The binder covers a helical stretch and the edge of an adjacent strand on monooxygenase YcnE from Methanimicrococcus, a surface that mixes charged, polar and hydrophobic side chains. All structures and binding effects here are computational predictions, with no experimental measurements behind them.

Target sequence: MLIVNAVIKIKPGTEKEFLEKVQPLITASRKDEGCLSYALFKSTEEENSFMMIEQWENPEMLEKHSQQPHYLKFGEDAGPLMAAELSIQAYPVAD

Starting antibody Fv: VH: QITLKESGPTLVKPTQTLTLTCTFSGFSSGFYQIVASWIRQPPGKALEWLASIGIYDYESYNPSLKSRLTVTKDTSKNQVVLTMTNMDPVDTATYYCARIYGLYFPYWGQGTLVTVSS VL: DIQMTQSPSSLSTSVGDRVTITCRASQDIKDELAWYQQKPGKAPKLLIYDATSLQSGVASRFSGSGSGTDFTFTISSLQPEDVATYFCQQRRLFRWTFGQGTKLEIK

Computed backbone of the complex, before any changes:
Amino acid sequence: MLIVNAVIKIKPGTEKEFLEKVQPLITASRKDEGCLSYALFKSTEEENSFMMIEQWENPEMLEKHSQQPHYLKFGEDAGPLMAAELSIQAYPVAD
Amino acid sequence: QITLKESGPTLVKPTQTLTLTCTFSGFSSGFYQIVASWIRQPPGKALEWLASIGIYDYESYNPSLKSRLTVTKDTSKNQVVLTMTNMDPVDTATYYCARIYGLYFPYWGQGTLVTVSS
Amino acid sequence: DIQMTQSPSSLSTSVGDRVTITCRASQDIKDELAWYQQKPGKAPKLLIYDATSLQSGVASRFSGSGSGTDFTFTISSLQPEDVATYFCQQRRLFRWTFGQGTKLEIK
Repeated sequence: MLIVNAVIKIKPGTEKEFLEKVQPLITASRKDEGCLSYALFKSTEEENSFMMIEQWENPEMLEKHSQQPHYLKFGEDAGPLMAAELSIQAYPVAD
Repeated sequence: QITLKESGPTLVKPTQTLTLTCTFSGFSSGFYQIVASWIRQPPGKALEWLASIGIYDYESYNPSLKSRLTVTKDTSKNQVVLTMTNMDPVDTATYYCARIYGLYFPYWGQGTLVTVSS
Repeated sequence: DIQMTQSPSSLSTSVGDRVTITCRASQDIKDELAWYQQKPGKAPKLLIYDATSLQSGVASRFSGSGSGTDFTFTISSLQPEDVATYFCQQRRLFRWTFGQGTKLEIK
């Protein structure tokens, strides 16, 4: 099992557009093979800061996810809204 | 718009190592992601998938050839490199690189014919 | 590995005819199948993805159907430019496998 923490920092004033664009990603990603969970969280302490917290069966399923149209399209659509590059950490976990 | 081009030797001797480079171009400045496969086709025969490399640098290989293959990526150069060891005349084929999208291949390079002979 | 078996291996027919090519997977691949066209000396061109979806820029005379293990590719009215070899491809796993191809010719 793999846990993924993706830190997302957006430009001020873009939250509404970001949330609209990220929703199709969340909905489709939950249906991806090997996705155990996929949820977006907003920081209560840092403005314009979010984390996608994900669980995947294995690294192969995570890589399949990254090749899906919904993942690649989100990267294209959300790029202009980002204040920083995505910070992604993946952690293997004992079953 | 996105284009791929294979480069490398067209003639290789038996036992030598083949190194092929796929160069991506034709995307605008800013965000992009390299997800690529190497696929070969012997003359008059079916396509055979060799190797892939993705965004998280997950490498996957055709099990029958895995011991001979290495795929690497250099995102700063927009390149994916295939290395195939111990070449044999049966490896004579056109070698393609292709961009993975939705786990299909909508974008292909033109291919490069690699002949393996003495 | 998931093996893909195409039928027929070759086909010769007339302009305007309906063409049907089948592909069978060795195990359930849901709708995770594509069809490609390849002309001599050229790279393959994606026509159909997810068994039934038409790729952008592809003529509407091309279509696909099926799910599970049995898939069908159809050209509703064969045109001279459709002379090519056609392949199916499964994407169920990171071990992409292709059908052996069907060579289509005009009488």

Residues are numbered sequentially along each chain. Each variant is made from, and compared with, the template, meaning the best design so far.

The first variant combines heavy-chain Phe31Asn and Gly54Lys. Phe31, in CDR-H1, rests on target Gly75, while Gly54, in CDR-H2, grazes target Glu63 and Gln67. Applied together, the substitutions yield a binder predicted to be looser. No reliable pose emerges. Lost aromatic packing or crowding by lysine could be responsible, but this variant cannot separate them.

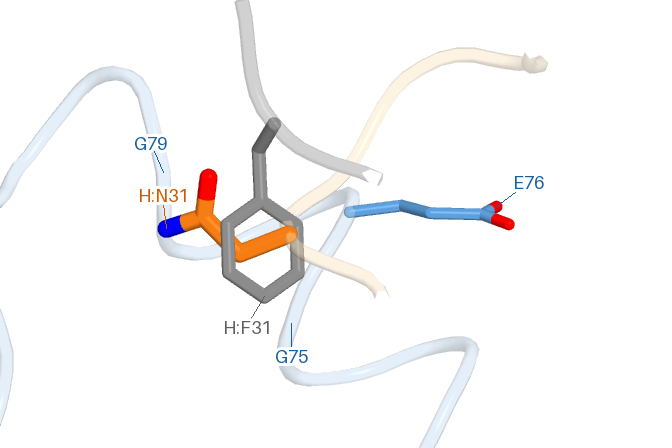
Heavy-chain Phe31Asn is overlaid on the earlier pose, with the old side chain gray, the new one orange, and target Gly75, Glu76 and Gly79 blue. Each close-up shows one of several predicted models, with close polar atoms joined by dashes; a bond that most other predictions lack is treated as absent in the text.

Consider heavy-chain Tyr58His, which replaces a CDR-H2 ring lying against target Glu60 and Glu63. It tends to worsen modelled binding. The resulting pose is uncertain, but the smaller, more polar ring may cover those side chains less well.

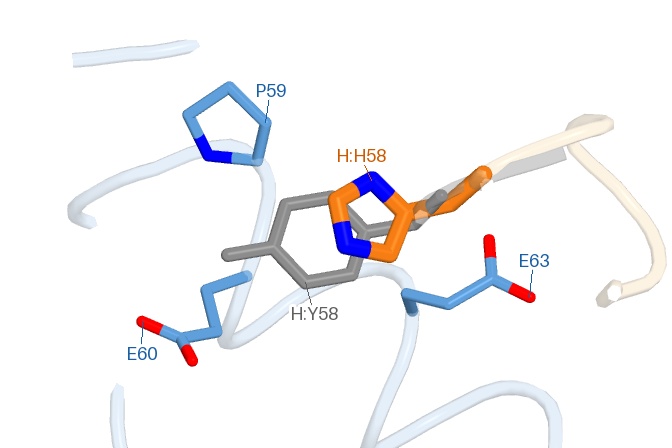
Heavy-chain Tyr58His is shown with target Pro59, Glu60 and Glu63.

Light-chain Phe94Gln changes a CDR-L3 residue that contacts target Glu60, Glu63, Lys64 and Gln67. This variant's affinity is estimated to be lower than the template's, and its contacts cannot be assigned. Those target residues have carbon-rich stems beneath their polar tips, which may suit a ring better than an amide.

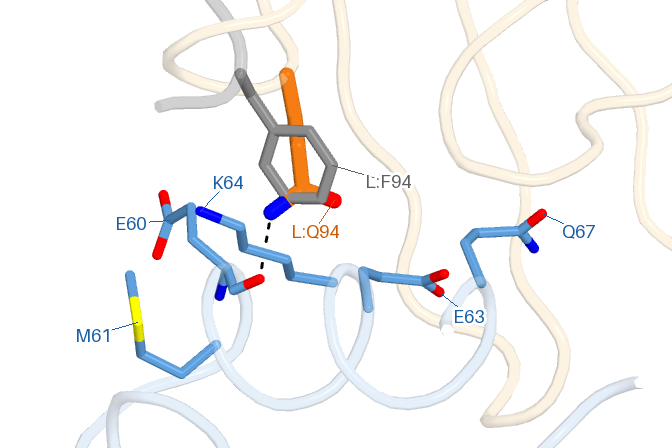
Light-chain Phe94Gln appears beside target Glu60, Met61, Glu63, Lys64 and Gln67.

Heavy-chain Gly54Arg alters only the glycine that skims target Glu63 and Gln67. As a result, predicted affinity is lost. There is no dependable pose to inspect. Although a positive charge might complement the glutamate, a long side chain may not fit, which would also agree with the lysine-containing variant.

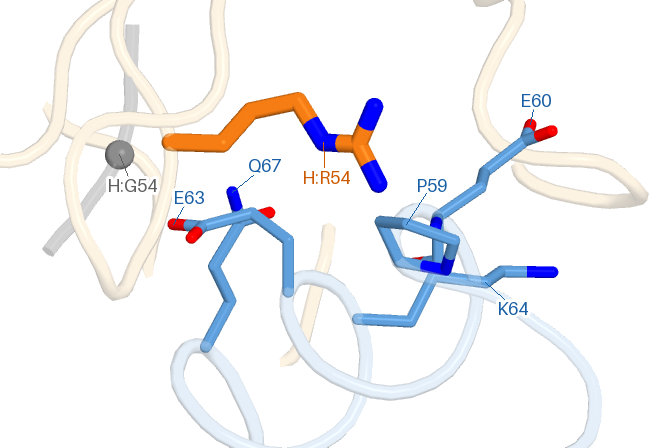
Heavy-chain Gly54Arg is overlaid on the earlier pose near target Pro59, Glu60, Glu63, Lys64 and Gln67.

Heavy-chain Gly30Leu and Tyr32Phe change CDR-H1 residues that lack consistent target contacts. The pair yields a binder predicted to be tighter, which becomes the template. The pose shifts, and Leu30 lies along target Met82, Ala83, Ala84 and Glu85, forming a backbone-to-backbone hydrogen bond with Leu86. Heavy-chain Phe31 reaches target Tyr71, and heavy-chain Tyr101 trades contact with target Pro69 for a hydrogen bond to Glu76. Phe32 still has no settled partner, so leucine's hold on the loop is the likelier explanation, though neither substitution is tested alone.

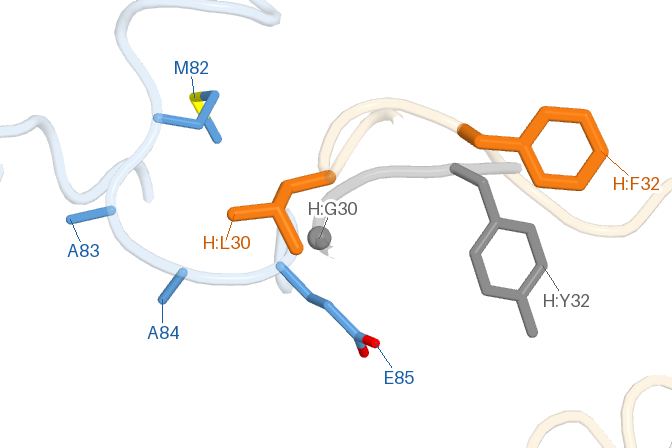
Heavy-chain Gly30Leu and Tyr32Phe are shown with target Met82, Ala83, Ala84 and Glu85, the old binder laid onto the new pose.

Take heavy-chain Tyr58Phe, at a tyrosine that now leans on target Pro59. It tends to weaken computed binding and leaves the pose unresolved. Only the hydroxyl is removed, so that group appears to matter, although the template's contacts do not explain why.

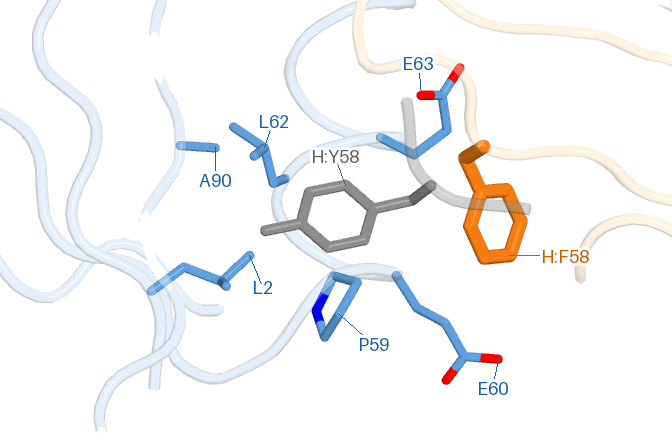
Heavy-chain Tyr58Phe is drawn with target Leu2, Pro59, Glu60, Leu62, Glu63 and Ala90.

Heavy-chain Leu30Trp and Ile100His replace the leucine on the target's Met82 to Glu85 loop and a CDR-H3 isoleucine that brushes target Gln67. Affinity is estimated to be far lower than the template's, with no trustworthy pose. Tryptophan may be too bulky, histidine too polar, or both.

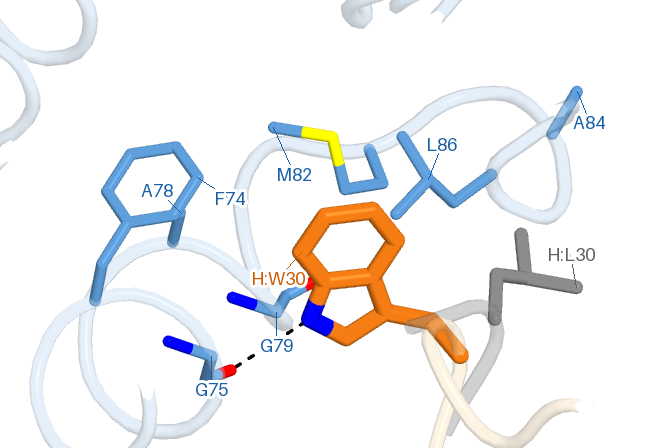
Heavy-chain Leu30Trp is shown among target Phe74, Gly75, Ala78, Gly79, Met82, Ala84 and Leu86.

Heavy-chain Tyr56Ile replaces a CDR-H2 ring that sits against target Leu62, Ser66 and Ile88. The result is a large gain in predicted affinity, and the substitution is carried forward. Ile56 contacts target Pro59, Leu62 and Ala90, and its backbone hydrogen-bonds to Glu63. Heavy-chain Phe31 also picks up target Met82. A compact, branched side chain probably fits this hydrophobic patch between helix and strand better than tyrosine does.

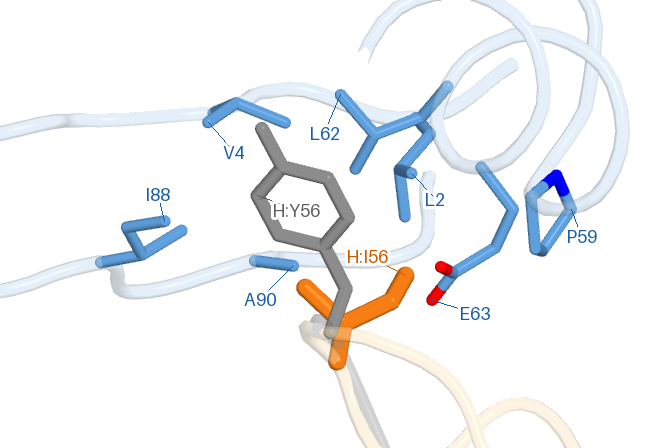
Heavy-chain Tyr56Ile appears with target Leu2, Val4, Pro59, Leu62, Glu63, Ile88 and Ala90.

Heavy-chain Leu30Phe, applied where leucine covers target Met82 through Glu85, yields a binder predicted to be about equivalent to the template. Phenylalanine touches the same residues and keeps the backbone bond to target Leu86, so its extra bulk seems to add little. Leucine stays.

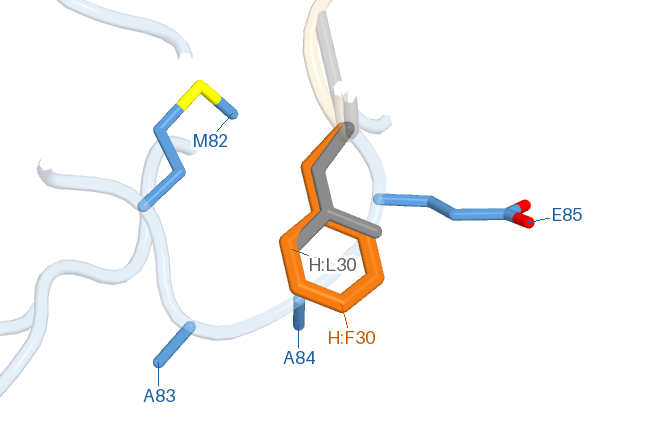
Heavy-chain Leu30Phe is shown against target Met82, Ala83, Ala84 and Glu85.

Consider light-chain Phe94Asn, where the ring currently rests on target Glu63. Modelled binding becomes much worse. Asn94 only grazes target Glu60. Despite added CDR-H3 contacts with target Gln67 and Pro69, heavy-chain Ile56 and Tyr101 lose their respective hydrogen bonds to target Glu63 and Glu76. Together with the glutamine result, this suggests that the ring helps seat the binder in a way amides cannot.

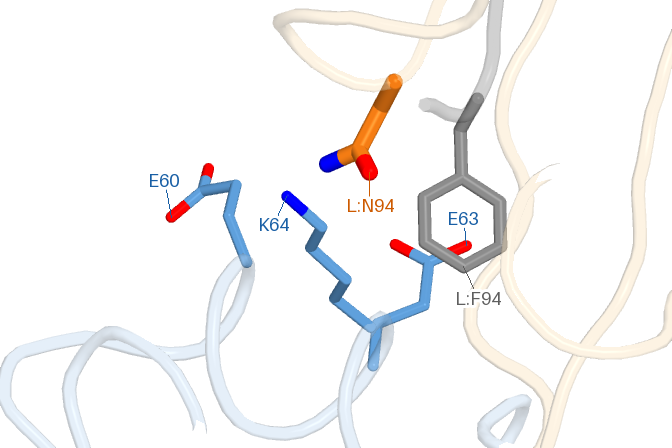
Light-chain Phe94Asn is drawn beside target Glu60, Glu63 and Lys64.

Heavy-chain Gln33His changes a CDR-H1 residue in slight contact with target Tyr71, Leu86 and Ile88. The variant's affinity is estimated to fall below the template's. His33 hydrogen-bonds to Tyr71 and presses against both it and Leu86, but heavy-chain Phe31 loses target Met82. The rigid ring may make its contacts at a neighbor's expense.

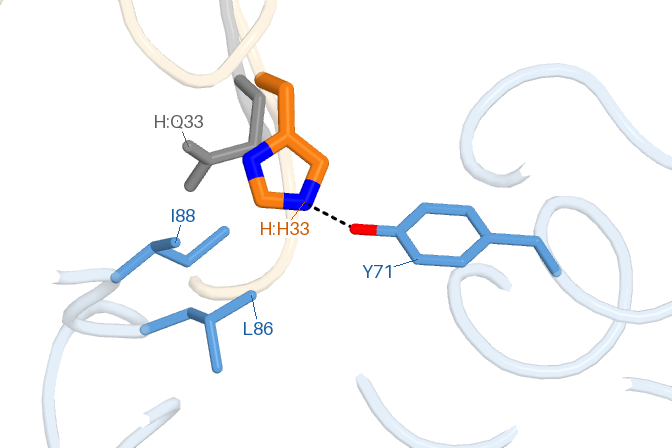
Heavy-chain Gln33His appears with target Tyr71, Leu86 and Ile88.

Light-chain Leu93Ile reshapes a CDR-L3 side chain that touches target Lys64. As a result, predicted affinity is gained, and this variant becomes the template. Ile93 meets both Glu63 and Lys64 on the target, while heavy-chain Ile56 adds target Ile88. Branching closer to the backbone plausibly improves the fit against the helix without changing size.

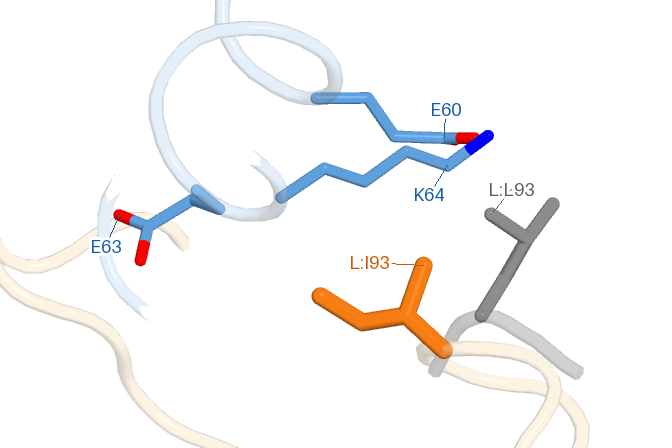
Light-chain Leu93Ile is shown near target Glu60, Glu63 and Lys64.

Heavy-chain Phe32Ser removes a ring that, in this template, lies across target Tyr71, Leu72, Gly75 and Glu76. It yields a binder expected to be far looser. The pose shifts, and Ser32 hydrogen-bonds to target Glu85 through both backbone and side chain. Heavy-chain Leu30 loses its backbone bond to target Leu86, and heavy-chain Phe31 leaves target Tyr71. The new polar contacts apparently cannot replace aromatic packing on the helix.

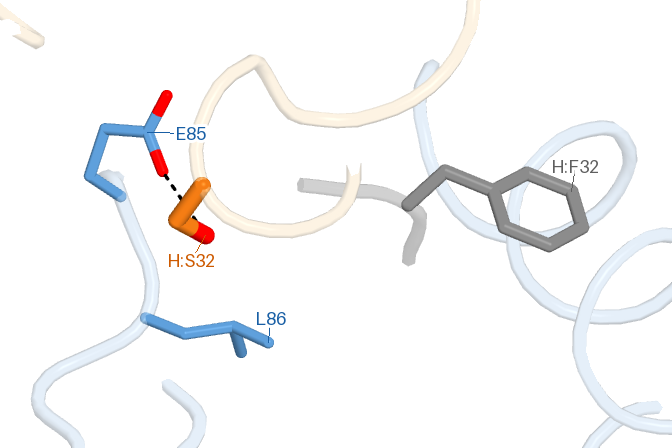
Heavy-chain Phe32Ser is shown with target Glu85 and Leu86, the old binder laid onto the new pose.

Now consider heavy-chain Leu30Phe on the current template, where leucine contacts target Met82, Ala84 and Glu85. Here it tends to worsen predicted binding. Phe30 keeps those contacts and the backbone bond to target Leu86, and adds Ala83, but heavy-chain Phe32 loses target Leu72, Gly75 and Glu76. The ring's cost may depend on how the rest of CDR-H1 is seated, which would allow for its earlier neutral result.

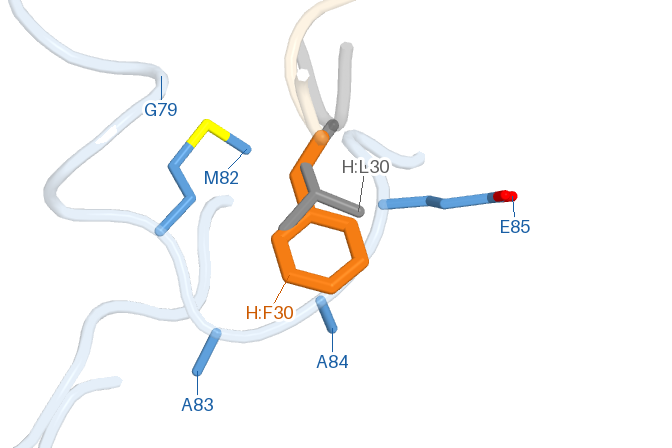
Heavy-chain Leu30Phe is drawn with target Gly79, Met82, Ala83, Ala84 and Glu85.

Heavy-chain Val35His replaces a CDR-H1 valine that just reaches target Gln67. Its affinity is estimated to be close to the template's, so valine stays. His35 hydrogen-bonds to target Glu63 and Gln67, and heavy-chain Ile55 gains packing. However, heavy-chain Ile56 loses target Leu62 and its bond to Glu63, and heavy-chain Gln33 loses a bond to the target Leu86 backbone. The gains and losses seem to cancel.

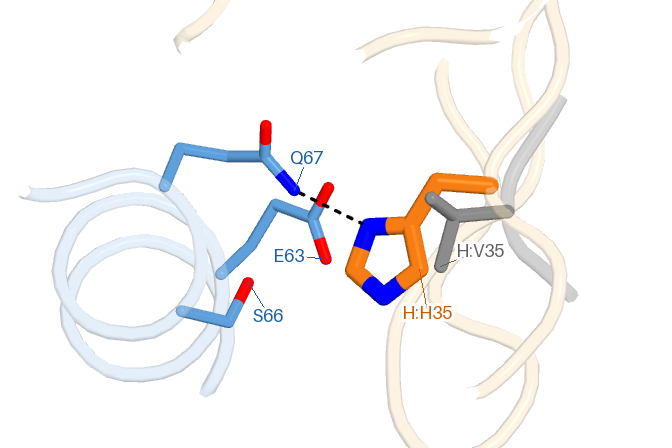
Heavy-chain Val35His appears beside target Glu63, Ser66 and Gln67.

The best design overall carries heavy-chain Gly30Leu, Tyr32Phe and Tyr56Ile with light-chain Leu93Ile. It is predicted to bind far better than the start, and its interface is modelled with confidence.

Final sequence: VH: QITLKESGPTLVKPTQTLTLTCTFSGFSSLFFQIVASWIRQPPGKALEWLASIGIIDYESYNPSLKSRLTVTKDTSKNQVVLTMTNMDPVDTATYYCARIYGLYFPYWGQGTLVTVSS VL: DIQMTQSPSSLSTSVGDRVTITCRASQDIKDELAWYQQKPGKAPKLLIYDATSLQSGVASRFSGSGSGTDFTFTISSLQPEDVATYFCQQRRIFRWTFGQGTKLEIK

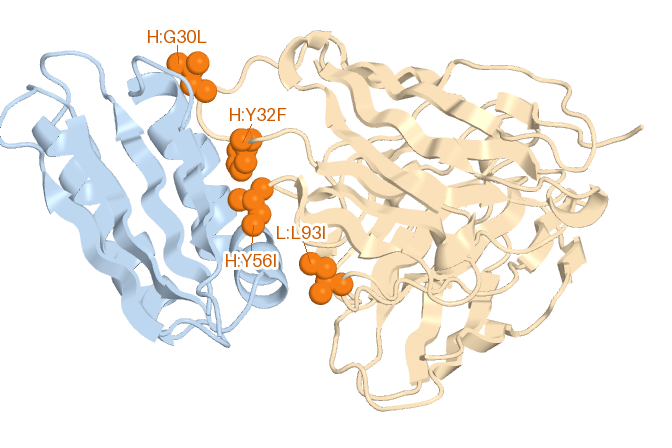
The whole final complex is shown with the target pale blue, the binder pale orange, and side chains that differ from the start as orange spheres.

For this target, the predictions favor well-fitted hydrophobic side chains supported by backbone hydrogen bonds. In heavy-chain CDR-H1, that means Leu30 on the target's Met82 to Leu86 loop, Phe31 and Phe32 on the helix around target Tyr71 and Gly75, and Gln33 bonding to the target Leu86 backbone. In CDR-H2, they favor glycine at 54, compact isoleucine at 56 against target Leu62, Ile88 and Ala90, and tyrosine with its hydroxyl at 58. The CDR-H3 backbone holds target Gln67, while branched Ile93 and aromatic Phe94 of the light chain cover the area around target Glu63.

They disfavor long basic residues at heavy-chain 54, serine at heavy-chain 32 and amides at light-chain 94, and they show no benefit from rings at heavy-chain 30. An added hydrogen bond is worth weighing against the contacts it displaces, since those from His33 and His35 on the heavy chain bring no predicted gain.